Scientist: The target is a bacterial response regulator with a CheY-like receiver domain and a winged-helix DNA-binding domain.

Target sequence: MNPTVLYIEDEAEHRLLVQQALEAIGYNFVGAETGMEGIAAAQETLPNLILLDIHLPDVLGYEVVRQLRASSNPKLRDVPVIAISADTLRGAVEKALQAGCDVYMSKPIHIRELWTRVQSFLSDFK

Starting nanobody: QVQLVESGGGMVQPGGSLRLSCAASGFTIGDNDTSWVRRAPGKGPEWVSTIEDNSGYTSYADSVKGRFTISRDNAKNTLYLQMNSLKPEDTALYYCATSLLDGDVWVRHWGQGTQVTVSS

Modelled complex:
Amino acid sequence: MNPTVLYIEDEAEHRLLVQQALEAIGYNFVGAETGMEGIAAAQETLPNLILLDIHLPDVLGYEVVRQLRASSNPKLRDVPVIAISADTLRGAVEKALQAGCDVYMSKPIHIRELWTRVQSFLSDFK
Amino acid sequence: QVQLVESGGGMVQPGGSLRLSCAASGFTIGDNDTSWVRRAPGKGPEWVSTIEDNSGYTSYADSVKGRFTISRDNAKNTLYLQMNSLKPEDTALYYCATSLLDGDVWVRHWGQGTQVTVSS
Repeated sequence: MNPTVLYIEDEAEHRLLVQQALEAIGYNFVGAETGMEGIAAAQETLPNLILLDIHLPDVLGYEVVRQLRASSNPKLRDVPVIAISADTLRGAVEKALQAGCDVYMSKPIHIRELWTRVQSFLSDFK
Repeated sequence: QVQLVESGGGMVQPGGSLRLSCAASGFTIGDNDTSWVRRAPGKGPEWVSTIEDNSGYTSYADSVKGRFTISRDNAKNTLYLQMNSLKPEDTALYYCATSLLDGDVWVRHWGQGTQVTVSS
């Protein structure tokens, strides 16, 4: 069974780009357009990794990851989260990592770097 | 290889004290911000304290101010957390953590944690 990646991102063009990139290397893709939709999708699909835009139309991504880390379900509580944001200030980076994100990537997304980081998490999961 | 190994946890009565240690390898602890983070049962990570890189400036979560003291020994590449006046709500798995730049990407590192249990 192939691992599932959930991408929480409001911009459809970004979701499509990432979907195509991940499916090209054999991962299942789930998209969500809002933070609350992303939490619901995470609960329903139990993804093996989450890509999380910090700036979402309903809530900030920090709140999304905080709710995931507070979950009683260990598959959600411990899921790897890669934060994605245009904000390069160290304060924003630190805030995302302290909220529970495992990696912080700046926009624009470079597909080879995305593959490297996603594979590093999913190749180690059994 | 970046590694963080926590130790010093245990069971203690309310009001007691413990000192946690975190042995770091693969990076220089004095050149990086390093933190203690805890996870209570069924909850997400909660930041506890940070000691900044070369400045050595320390900061604490409000819930632990005045009771916990973060420190480091750069010669031993080791981080410490002195915990006094422990309360049942301090019961958690305690991790030391650092964020390191790997290429253009920040990566959070932490160890396996050390359990602290405060109960009568």

Colleague: All structures and binding effects discussed here are computed, not measured.

Scientist: The first trial is W106H in CDR3, numbering each chain sequentially. The tryptophan rests against target R90 and V93, and its backbone hydrogen-bonds to that of target Y104. What happens?

Colleague: Computed binding goes down, and no reliable pose emerges. Histidine could make the same backbone bond, so the loss probably reflects its smaller, more polar ring.

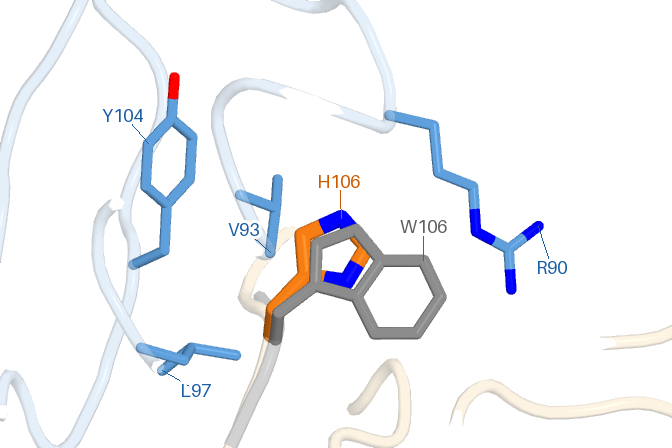
W106H near target R90, V93 and Y104, with the old side chain gray, the new one orange and target residues blue. The close-ups each come from a single predicted structure, whose polar contacts are dashed; some don't hold up in repeat predictions, and the text doesn't count them.

Scientist: What about G30R/T34M/V105T? The two CDR1 residues have no lasting contacts, while V105 in CDR3 touches target V103, M105, E113 and R117.

Colleague: It is inferior to the start by the score, with an uncertain pose. Threonine may suit the valine's nonpolar neighbours less well, but the three effects cannot be separated.

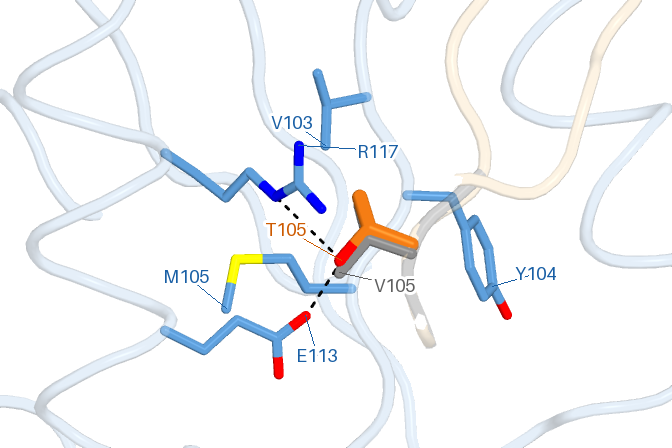
V105T beside target V103, M105, E113 and R117.

Scientist: And W106Y, putting another aromatic ring against target R90 and V93?

Colleague: Computed binding drops, and the nanobody cannot be placed confidently. Since both smaller rings fall short, tryptophan's broad surface probably matters.

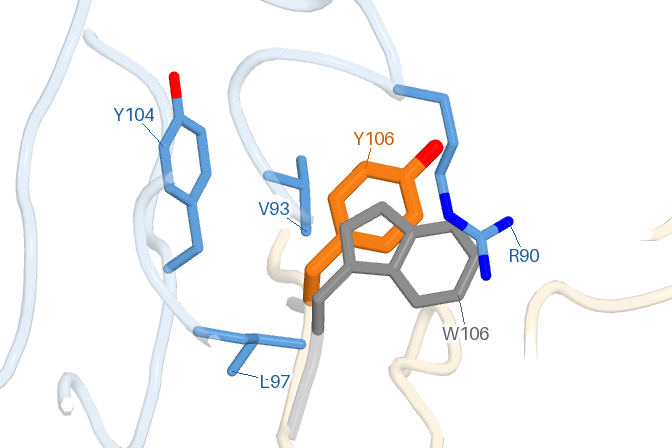
W106Y with target R90, V93, L97 and Y104.

Scientist: Next is G30R/Y57S/R108L. Neither G30 nor CDR2's Y57 steadily touches the target. R108, in CDR3, lies against target L97 and D102, bonding backbone to backbone with the latter.

Colleague: By the score, this combination is inferior. There is no dependable pose to explain why or to single out a mutation.

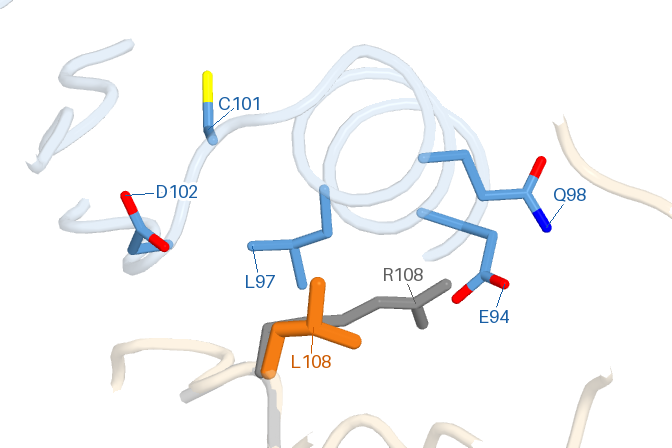
R108L laid onto the earlier pose, near target L97 and D102.

Scientist: Suppose the only mutation is R108W, replacing that arginine beside target L97 and D102?

Colleague: Computed binding falls, leaving the pose unresolved. The bulky double ring may be hard to fit from this position, though no contacts confirm that.

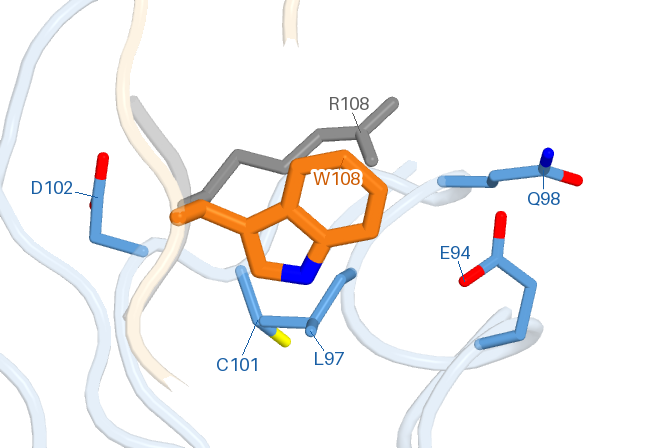
R108W superimposed on the earlier pose, with target L97, C101 and D102.

Scientist: How does R108L fare alone, at the same spot by target L97 and D102?

Colleague: It too is inferior by the score, without a trustworthy pose. Hydrophobicity alone seems insufficient here. The starting nanobody remains the best design so far.

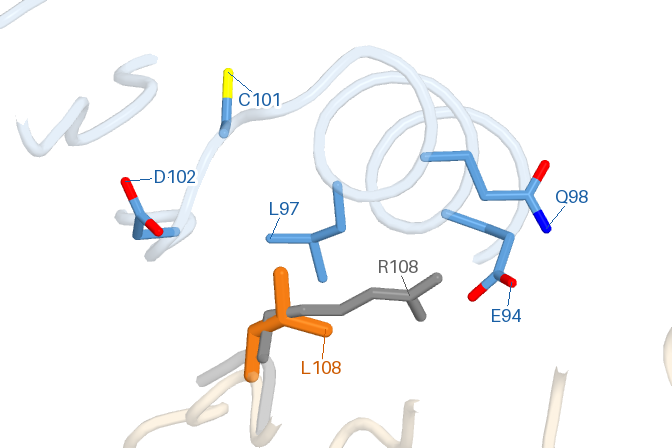
R108L placed on the earlier pose, beside target E94, L97 and D102.

Scientist: Then comes D33Y in CDR1, where the aspartate has no steady partner on the target.

Colleague: Computed binding goes up sharply. The tyrosine settles against target R90 and E94 on a helix. Its ring probably covers the nonpolar stems of those charged side chains, and removing a negative charge near E94 may also help. D33Y is carried forward.

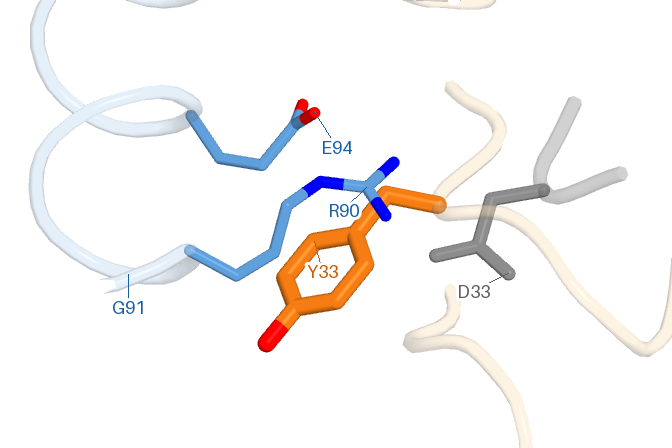
D33Y with target R90, G91 and E94.

Scientist: On that background, what does S99W do? This CDR3 serine only grazes target R90, E94 and L97.

Colleague: It lowers computed binding. Yet the tryptophan reaches target V93, A96, L97 and C101 through Y104, while binder R108 gains hydrogen bonds to the backbones of target L97 and C101. These added contacts do not explain the decline, although accommodating the ring might cause strain. Serine stays.

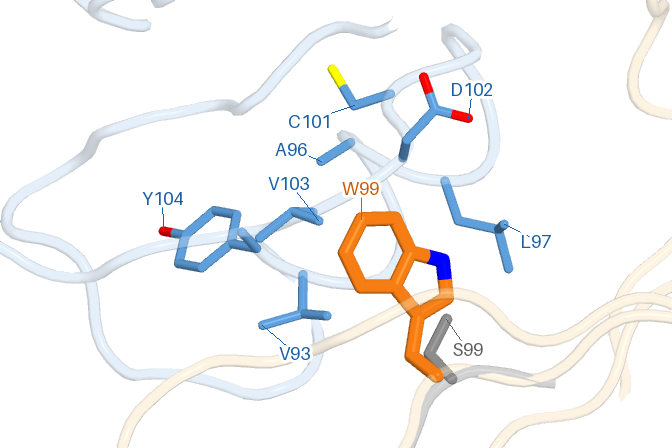
S99W among target V93, A96, L97 and C101 through Y104.

Scientist: Now Y33D/W106R/R108M. Y33 leans on target R90 and E94, W106 on target R90, V93 and Y104, and R108 on target L97 and D102.

Colleague: The result is far inferior by the score and has no reliable pose. Losing two aromatic side chains and placing arginine near target R90 could both contribute, but their shares are unknown.

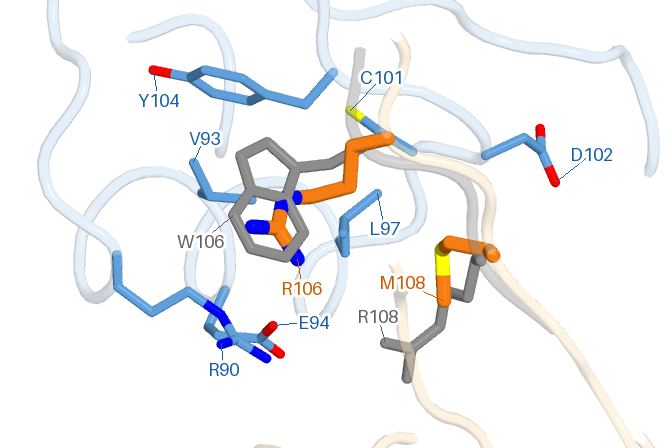
W106R and R108M laid onto the earlier pose, near target R90, V93, L97 and D102.

Scientist: What of G30R/T98V/R108F? G30 and CDR3's T98 lack steady contacts, and R108 still meets target L97 and D102.

Colleague: Computed binding rises greatly, making this, with Y33 retained, the best design so far. F108 keeps the backbone bond to target D102 and nestles among target V93, A96, L97 and C101 through Y104. V98 brushes target L97, while R30 finds no steady partner. Binder A97 now touches target L97, and S99 hydrogen-bonds to target R90 and E94, though V105 loses its contact with target V103.

A phenyl ring plausibly fits this largely nonpolar patch between helix and strand better than leucine or tryptophan. Still, the mutations arrive together, so none earns sole credit.

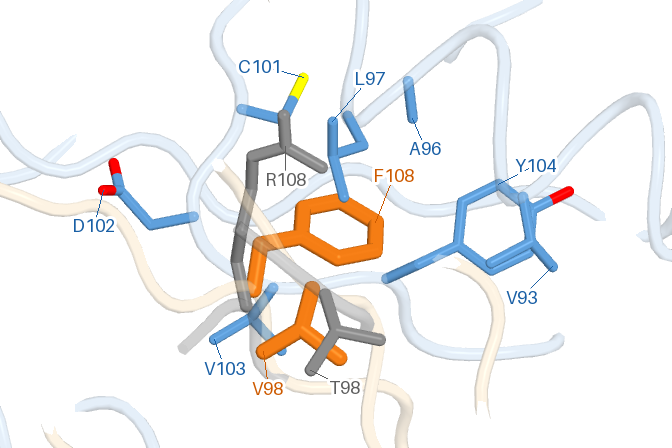
R108F and T98V with target V93, A96, L97 and C101 through Y104.

Scientist: From there, F108I swaps the ring on that patch for a branched hydrophobic side chain. How does it compare?

Colleague: Computed binding goes down steeply, and the placement becomes uncertain. This single mutation supports phenylalanine's importance, probably because its flat shape and reach match the patch.

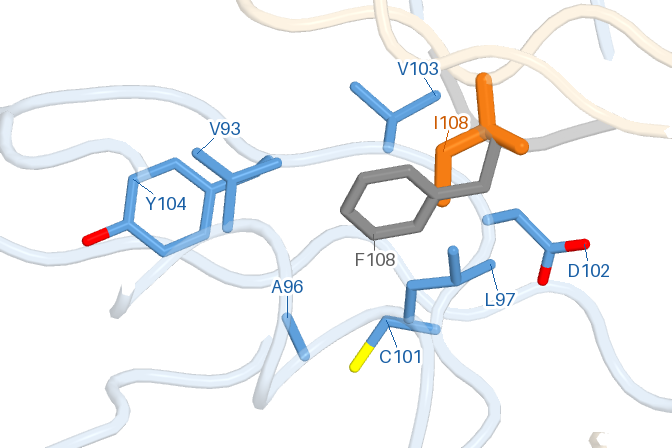
F108I amid target V93, L97, V103 and Y104.

Scientist: Consider V105T/W106Y/V107L. V105 contacts target M105, E113 and R117, and W106 contacts target R90, V93 and Y104. V107 just skims target D102, V103 and R117.

Colleague: That is inferior by the score. T105 hydrogen-bonds to target E113 and still touches R117, but loses M105. Y106 keeps the backbone bond to target Y104 while losing the packing against it, and L107 rests on target V103 and R117. The new contacts may not repay the lost nonpolar ones.

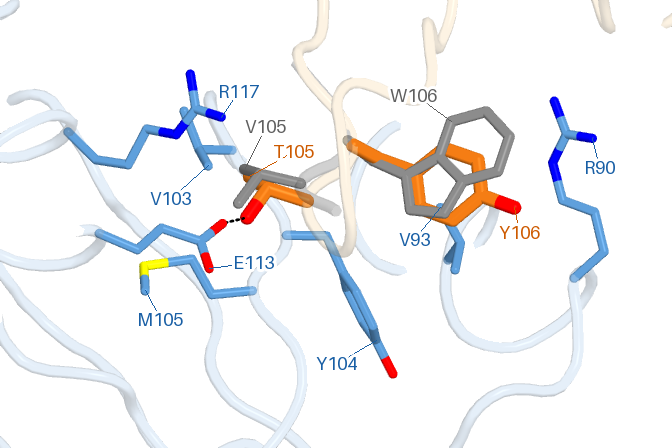
W106Y and V105T near target R90, Y104, M105 and E113.

Scientist: What if Y33D alone restores aspartate where the tyrosine meets target R90 and E94?

Colleague: There is a large fall in computed binding, and no convincing pose. The tyrosine appears to matter even with F108 present, presumably supplying packing that a short, charged side chain cannot.

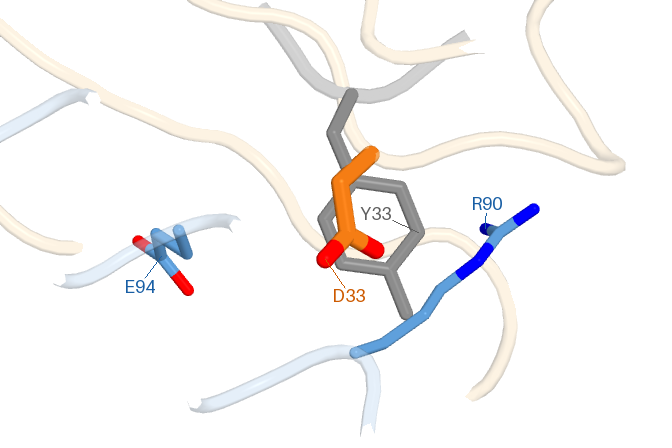
Y33D beside target R90 and E94.

Scientist: And V98T/W106Y/F108R? V98 lightly touches target L97, W106 lies on target R90, V93 and Y104, and F108 covers the patch between helix and strand.

Colleague: By the score, it is far inferior to the best design so far. T98 has no steady contact, Y106 no longer packs against target Y104, and R108 reaches only target L97 and D102. Binder A97 and W110 lose target L97, and S99 loses its bond to target R90, although V105 regains target V103. Positions 106 and 108 keep their backbone bonds, suggesting that the difference lies in side-chain contacts.

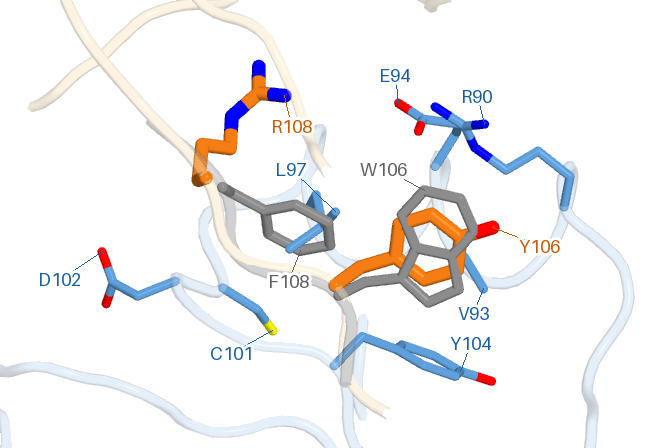
F108R and W106Y with target R90, L97, D102 and Y104.

Scientist: How about S99T/D102N/V107L? S99 hydrogen-bonds to target R90 and E94. The binder's own D102 makes a salt bridge and a backbone hydrogen bond with target R117, and V107 grazes target D102, V103 and R117.

Colleague: Computed binding drops a long way, with no dependable pose. Asparagine lacks the charge for the salt bridge, and threonine's extra methyl may crowd the serine's site, but neither effect is isolated.

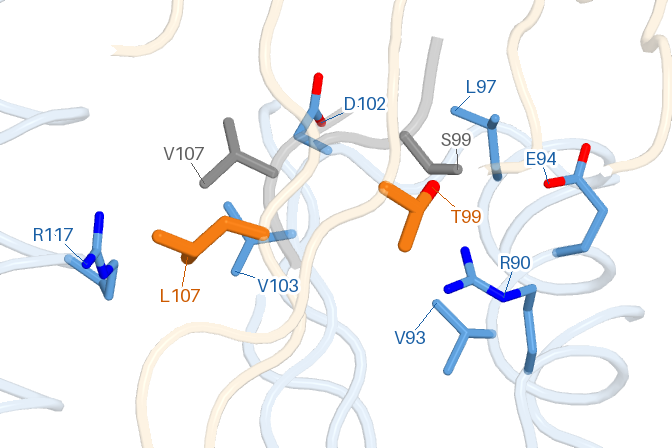
S99T and V107L near target R90, E94, V103 and R117.

Scientist: Which design is best overall?

Colleague: G30R/D33Y/T98V/R108F, which is far superior to the start by the score and has a confidently predicted interface.

Final sequence: QVQLVESGGGMVQPGGSLRLSCAASGFTIRDNYTSWVRRAPGKGPEWVSTIEDNSGYTSYADSVKGRFTISRDNAKNTLYLQMNSLKPEDTALYYCAVSLLDGDVWVFHWGQGTQVTVSS

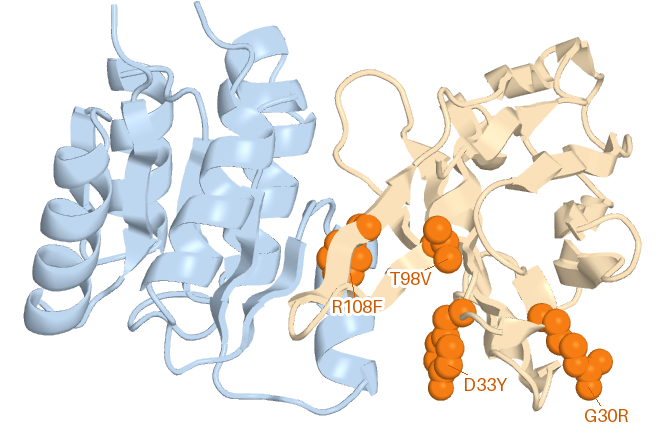
The whole final complex, with the target pale blue, the binder pale orange and side chains differing from the start as orange spheres.

Scientist: So what does this target want from a binder?

Colleague: The predictions favor specific aromatic side chains: phenylalanine at 108 on the patch around target L97, tryptophan at 106 against target R90, V93 and Y104, and tyrosine at 33 over target R90 and E94. CDR3 also bonds backbone to backbone with target D102 and Y104.

With less direct evidence, they favor keeping a small hydrogen-bonding serine at 99, an aspartate at 102 facing target R117, and a nonpolar valine at 105 by target M105. The separate value of binder R30 and V98 is unknown.

They argue against aspartate at 33, tryptophan at 99, smaller rings at 106, and leucine, isoleucine or tryptophan at 108. Matching each site's shape seems to count for more than adding hydrophobicity or contacts.